Fitting a minibinder to a plant DNA recombination-mediator protein A

A binder at this site has two kinds of chemistry to satisfy. The edge of a β-strand offers backbone groups that need hydrogen-bond partners, while the neighboring helices mix greasy side chains with polar and charged ones. The target is DNA recombination-mediator protein A from green plants, possibly a single domain of it, and the binder has 75 residues. All structures and binding effects described here are computed, and none is measured.

Target sequence: MPVAEASKSYSDLDYLAELLAIQQSDGPKAIAFFGTRNMGVTHQKLVEVLSYAYASTGNHIYTSGAIGTNAAVIKGALRANAPDKLTVILPQSLRRQPSDSQDLLKQVPNLVELSENDSFSLLEASRICNRKIISHVQQVVCFAFHDSRLLLETCHEAKDSKKIVTLFFLD

Starting binder: MLTVFEPKKLPANNKYSREVYETREFIRMLREMLALETSGKMAAALRRAIAELKEFLPEAKADYRAYLAAGGTPN

This is the structural model for those sequences.
Amino acid sequence: MPVAEASKSYSDLDYLAELLAIQQSDGPKAIAFFGTRNMGVTHQKLVEVLSYAYASTGNHIYTSGAIGTNAAVIKGALRANAPDKLTVILPQSLRRQPSDSQDLLKQVPNLVELSENDSFSLLEASRICNRKIISHVQQVVCFAFHDSRLLLETCHEAKDSKKIVTLFFLD
Amino acid sequence: MLTVFEPKKLPANNKYSREVYETREFIRMLREMLALETSGKMAAALRRAIAELKEFLPEAKADYRAYLAAGGTPN
Repeated sequence: MPVAEASKSYSDLDYLAELLAIQQSDGPKAIAFFGTRNMGVTHQKLVEVLSYAYASTGNHIYTSGAIGTNAAVIKGALRANAPDKLTVILPQSLRRQPSDSQDLLKQVPNLVELSENDSFSLLEASRICNRKIISHVQQVVCFAFHDSRLLLETCHEAKDSKKIVTLFFLD
Repeated sequence: MLTVFEPKKLPANNKYSREVYETREFIRMLREMLALETSGKMAAALRRAIAELKEFLPEAKADYRAYLAAGGTPN
């Protein structure tokens, strides 16, 4: 049986230091980023730096859209000039995304559209998409509010699948 | 394994005051990390993030002042 989950008291420095320390502890990994669409500017800049760092050091990054947290992930990986290290899996077809999201997503060469799920509700399509992303990675990083039900569900599914999960609450 | 991080509790805990606080703290953190960074590529990314946050900080402060002027409460 696992002994206990880590519980950390922290400052904002602990966020960045912990994530960078985890990234550098082993060789390259596949890492999923999940997060709120309502992420503030400051956290988006942090996520962009983390994505840049992970892509620059040979890690493969997965995310599921192009708004908020996901936009920051894409921007960071593109700035690292490592587009082969980024895969975006959309829960439904690209045309279902807002127009601004479509412009950013067109810059992603490894874009996967789960168009077969266009007939599902977005919620159910997103659950399927998130499970698919989890199956590709060893590590999950999530940025969520305490009431972000789907994101919290996703973190627990990743934990149950024996992934290394780091959850950052924004509130 | 699941590791959870909680944000620091603030005396004025609304999204506008939190954004100002976090922007200041992330600038400080990124400067400390930049001072230790040996990779030119990573150092450039840290400098860019710092510059963008410094440019944003007055906007965050203005948003907070507008929130208070519109009758928002600090808590």

The binder begins with a strand that pairs with the target's strand, followed by a loop and two helices. Each step makes replacements in the binder and compares the result with the template, the best design so far.

The first step combines Met33Leu and Ala45Asn. Met33, in the first helix, rests on target Leu16 and Leu20, and Ala45, in the second, on target Tyr52. The predicted effect is positive, and the pair becomes part of the template. Leu33 has no steady partner, but Asn45 keeps the tyrosine contact and hydrogen-bonds to the backbone of target Val49. That bond may help, although the two replacements cannot be credited separately.

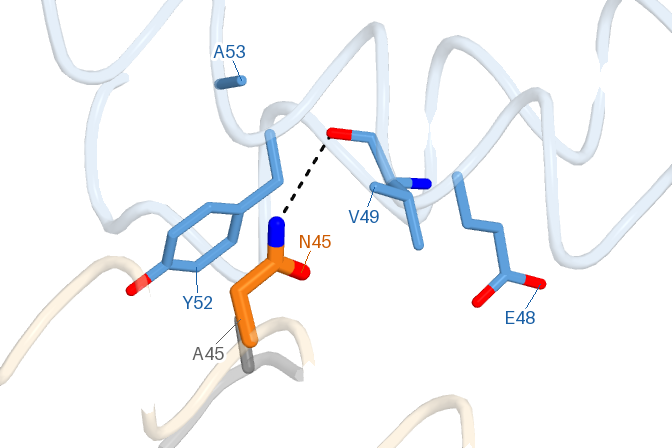
Ala45Asn near target Val49 and Tyr52, with the old side chain gray, the new one orange and target residues blue. Only one of the repeated predictions is pictured each time, with dashes for its possible hydrogen bonds; the text follows the consensus of the predictions, so the two can differ.

Thr23Tyr alters a first-helix residue that hydrogen-bonds to target Thr42. The variant scores level with the template and is not kept. Tyrosine packs against Thr42 instead, and the binder shifts, trading contacts with target Leu13 and Leu16 for Leu50 and Phe168. The gains and losses apparently cancel.

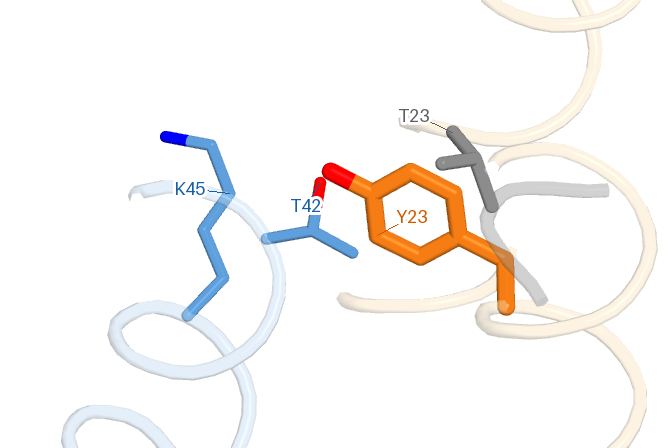
Thr23Tyr beside target Thr42 and Lys45.

Glu6Asp shortens a loop residue that hydrogen-bonds to target His146 and lies against Phe169. The modelled interface deteriorates, so glutamate stays. Aspartate retains both contacts, but binder Pro7 loses target Asp171. Perhaps the shorter side chain reaches the histidine only by displacing the loop.

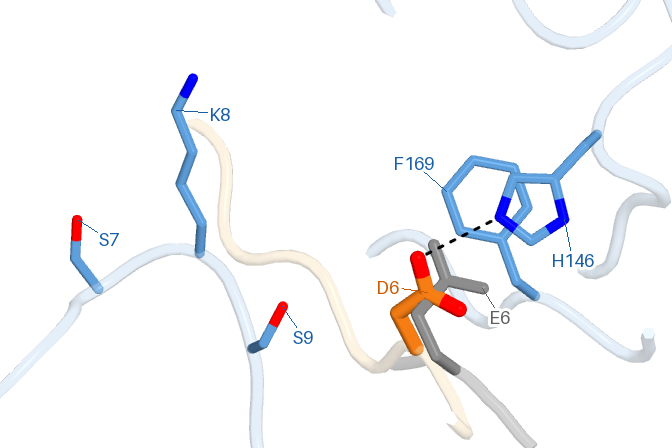
Glu6Asp with target His146 and Phe169.

Next comes Phe5Glu, in the binder's strand. Phe5 packs among target Tyr10, Tyr15, Thr166 and Phe168, while its backbone pairs with Leu167 and Phe169. The change is computed to be strongly unfavorable and is dropped. No reliable binding arrangement emerges, probably because a charged carboxylate is a poor substitute for a ring in these aromatic surroundings.

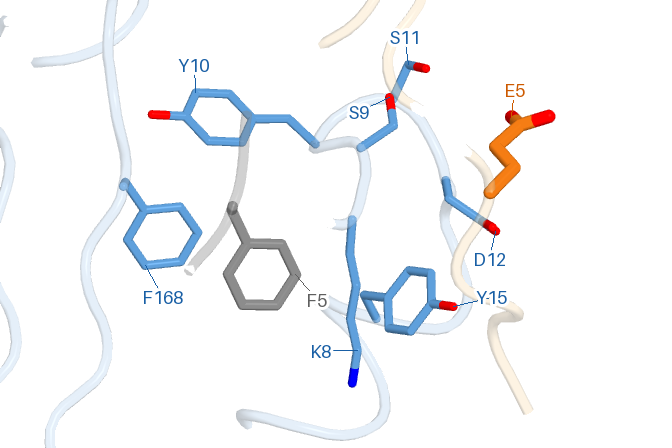
Phe5Glu laid onto the template's pose, near target Tyr10, Tyr15 and Phe168.

Val4Pro and Phe56Met are made together. Val4, in the strand, touches target Leu167 and Phe169 and shares a backbone hydrogen bond with target Lys8; Phe56, in the second helix, touches target Val41. This variant comes out far behind in the prediction and is discarded. Its position on the target is uncertain. Proline lacks an amide hydrogen and fits strands poorly, making it the likelier cause, though neither replacement is tested alone.

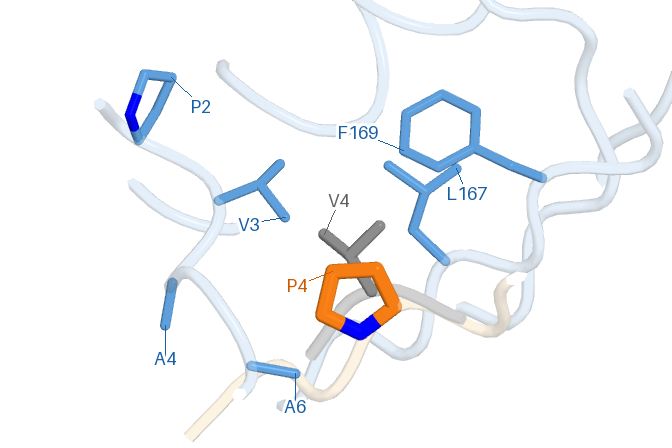
Val4Pro near target Leu167 and Phe169.

Glu19Arg reverses the charge of a first-helix residue that hydrogen-bonds to the target backbone at Val41 and Thr42. The modelled interface improves, and Arg19 joins the template. Arginine only grazes those residues, and binder Thr23 loses its bond to target Thr42. The binder settles differently, however, bringing Phe26 onto target Leu170, Met29 onto target Phe168 and Leu30 onto target Leu50. The benefit seems to come from this hydrophobic packing more than from any contact of the arginine.

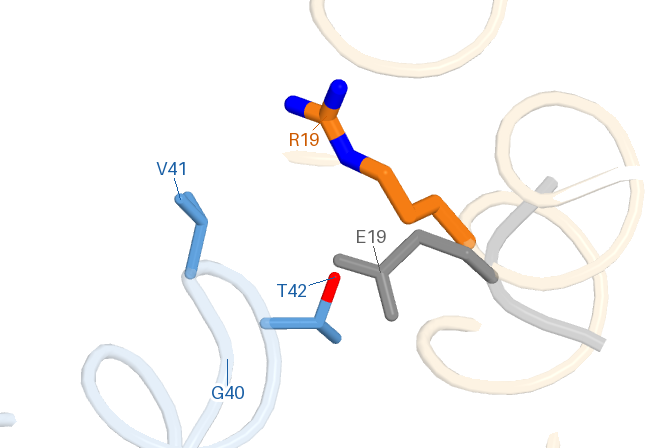
Glu19Arg beside target Gly40, Val41 and Thr42.

Arg48Glu and Ala60His change two second-helix residues with no steady target contacts. The predicted effect is strongly negative, and the template stands. Glu48 forms a salt bridge with target Arg79, and His60 hydrogen-bonds to target Thr42. Yet the binder moves, separating Glu22 from target His43, Phe26 from target Leu170 and Met29 from target Phe168. The new polar pairs appear not to repay this disturbance, which either replacement could cause.

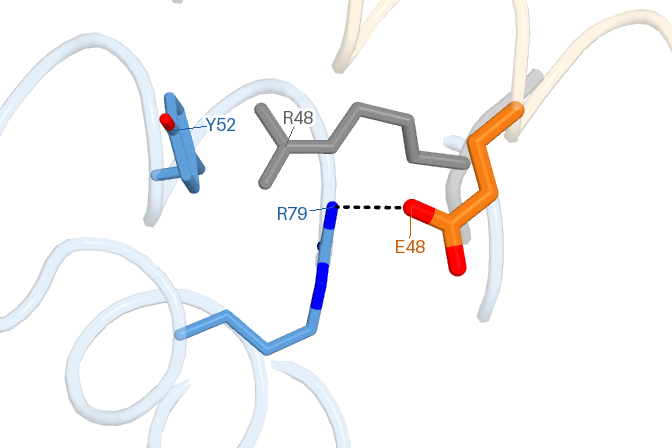
Arg48Glu with target Tyr52 and Arg79.

Leu10Lys puts a charge in the loop, where leucine just brushes target Leu170 and Asp171. It scores below the template and is set aside. Lysine finds no lasting partner, even with the aspartate nearby, and the second helix loses contacts with target Lys45 and Ser56. The local contacts offer little explanation.

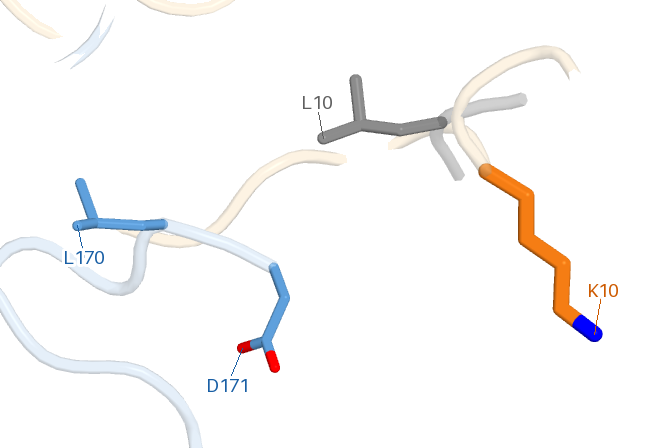
Leu10Lys near target Leu170 and Asp171.

The next step pairs Phe26His with Leu33Met in the first helix. Phe26 lies against target Thr42, His43, Leu46 and Leu170, while Leu33 makes only glancing contact with target Leu50, Tyr54 and Phe168. The predicted effect is neutral, and neither is adopted. Histidine keeps the ring's contacts except Leu170, and methionine packs more fully against leucine's neighbors. The two effects could offset each other, or both could be small.

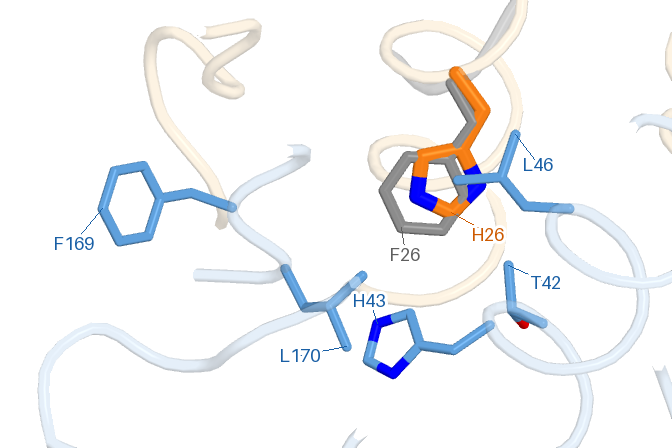
Phe26His, from the paired replacement, among target Thr42, His43, Leu46 and Leu170.

Glu6Pro is combined with Leu30Trp. Glu6 contacts target His146 and Phe169, and Leu30, in the first helix, sits among target Leu46, Leu50 and Phe168. The modelled interface deteriorates sharply, and the pair is rejected. The variant cannot be placed with confidence. Proline cannot make the side-chain hydrogen bond and tryptophan may be too bulky, so either could be responsible.

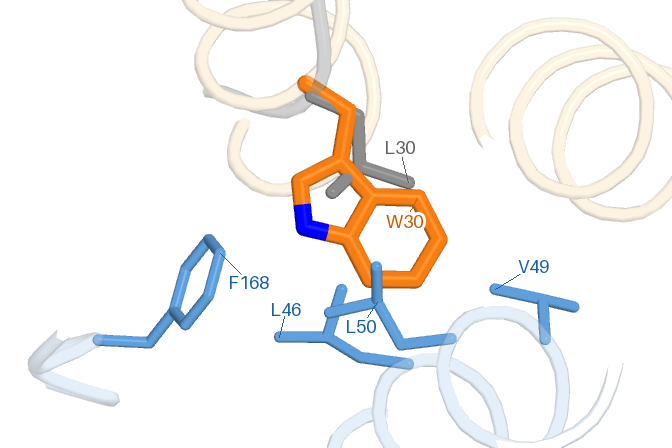
Leu30Trp laid onto the template's pose, among target Leu46, Leu50 and Phe168.

Asn14Gln lengthens a loop residue that has no steady contact with the target. It scores far below the template, which is retained. Glutamine finds no partner either, but the binder shifts and its first helix loses target His43, Leu170 and Phe168. Asparagine may support the loop's shape, a possibility the contacts cannot confirm.

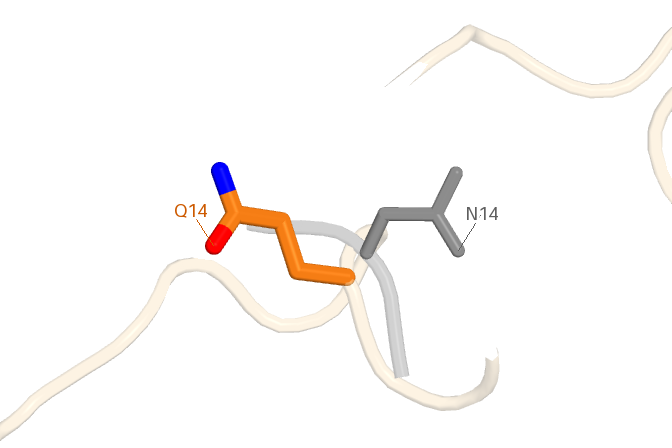
Asn14Gln, with the old binder laid onto the new pose and no target residue close enough to draw.

Glu52Met removes a charge from the second helix. Glu52 touches target Val49 and forms salt bridges with target Lys45 and Arg79, although target Glu48 is also close. The replacement is computed to be unfavorable and is not carried forward. Methionine packs on target Val49 and Tyr52, while binder Phe26 loses target Thr42 and His43. The salt bridges are probably worth more than the added hydrophobic contact.

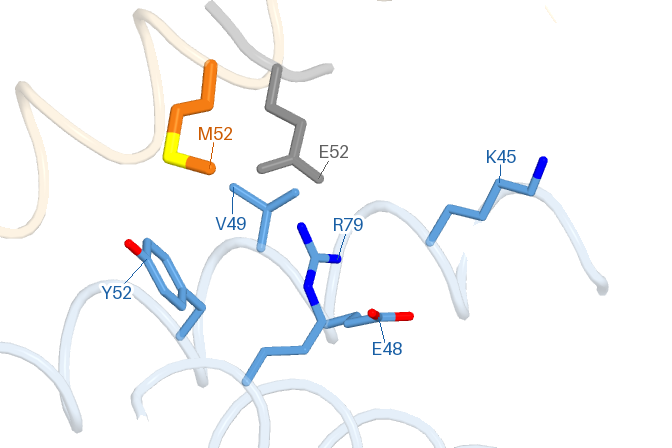
Glu52Met with target Lys45, Glu48, Val49, Tyr52 and Arg79.

Phe26His is now made alone, again at the ring that touches target Thr42, His43, Leu46 and Leu170. The prediction is essentially unchanged, so phenylalanine remains. Histidine once more gives up Leu170 and holds the others. This partly polar patch seems to accept either ring, and the earlier tie need not reflect any rescue by Met33.

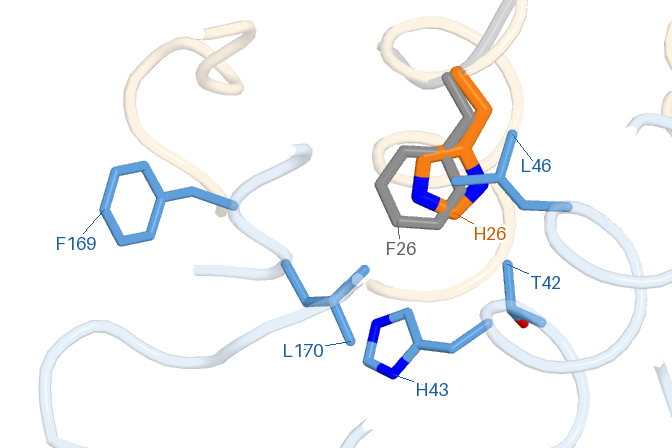
Phe26His alone, among target Thr42, His43, Leu46 and Leu170.

Pro7Arg changes the loop just beyond the strand, where proline rests on target Phe169 and Asp171. The variant comes out far behind in the prediction and is abandoned. Arginine gains a salt bridge to target Asp12, a hydrogen bond to the Leu170 backbone and packing on Tyr10. Meanwhile the binder shifts, and its first helix loses target His43, Leu170 and Phe168. Proline's rigidity may help hold the strand and helices in register.

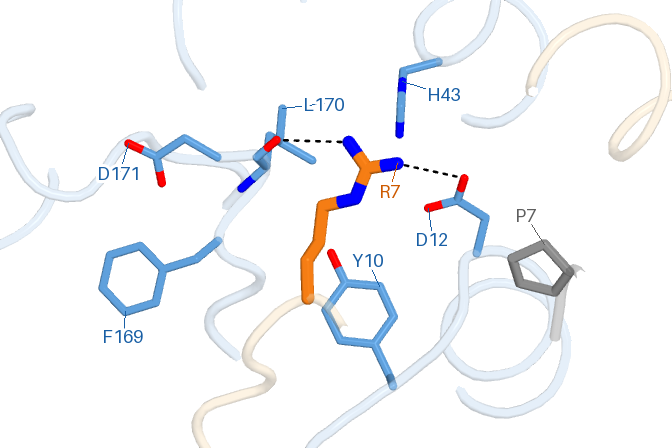
Pro7Arg near target Tyr10, Asp12, Phe169 and Leu170, with the old binder laid onto the new pose.

Arg18Lys preserves the charge of a first-helix residue that lightly touches target Asp171. The predicted effect is strongly negative, and arginine is kept. Lysine has no steady partner, and the helix loses contacts with target His43, Leu50 and Leu170. So faint an original contact does not explain so large an effect.

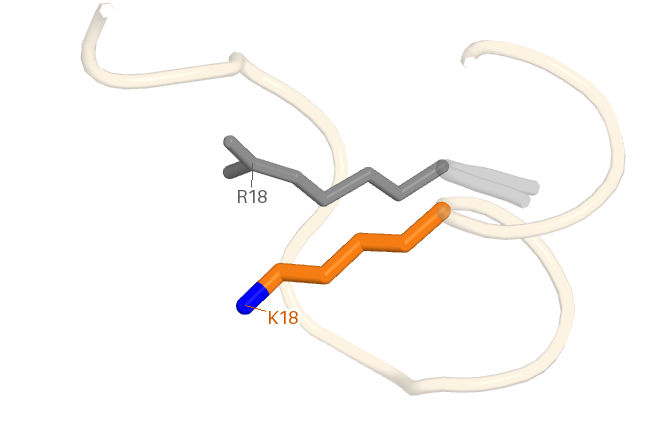
Arg18Lys, with the old binder laid onto the new pose and no target residue close enough to draw.

Glu6Arg and Leu10Phe both alter the loop, where Glu6 contacts target His146 and Phe169 and Leu10 skims target Leu170 and Asp171. The combination is computed to be highly unfavorable and is not kept. Arg6 stays on Phe169 but exchanges His146 for hydrogen bonds to target Ser7, Lys8 and Tyr10, while Phe10 has no steady contact. The binder shifts, and its first helix loses target His43 and Leu170. Either replacement may have redirected the loop.

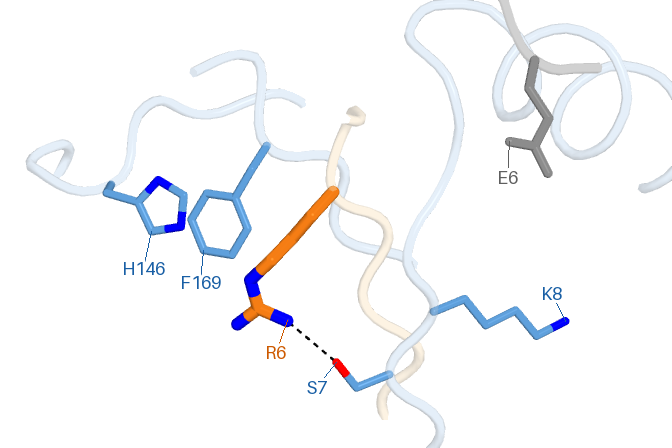
Glu6Arg near target Ser7, Lys8, His146 and Phe169, with the old binder laid onto the new pose.

The best design carries Glu19Arg, Met33Leu and Ala45Asn. It comes out far ahead of the starting binder in the prediction, and its interface is modelled with confidence. In this complex Asn45 hydrogen-bonds to target Thr57, having changed partners since its introduction.

Final binder: MLTVFEPKKLPANNKYSRRVYETREFIRMLRELLALETSGKMAANLRRAIAELKEFLPEAKADYRAYLAAGGTPN

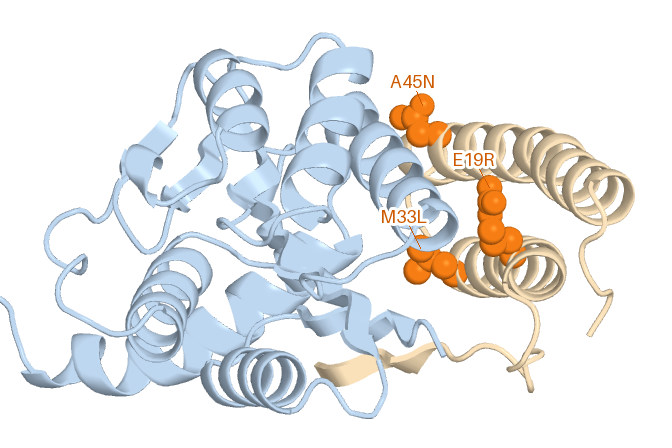
The final complex, with the target pale blue, the binder pale orange and the side chains that differ from the start as orange spheres.

For this target, the predictions favor a binder strand that pairs with the backbone of target Val165, Leu167 and Phe169, with an aromatic side chain at binder position 5 against target Phe168. In the loop they favor Glu6 reaching target His146, followed by Pro7. The first helix is best modelled with phenylalanine or histidine at position 26 over target Thr42, His43 and Leu46, hydrophobic Met29 and Leu30 covering target Phe168 and Leu50, and Glu22 bonded to target His43. Arginine is preferred to glutamate at position 19. On the second helix, the predictions favor an acid at position 52 between target Lys45 and Arg79, and the best design places Met42 and Asn45 against target Ala53 and Thr57.

The predictions disfavor a negative charge at position 5 and, less certainly, proline at 4 or 6 and tryptophan at 30. They also argue against replacing Leu10, Asn14 or Arg18, however little these touch the target, and against new salt bridges that come at the expense of the first helix's packing.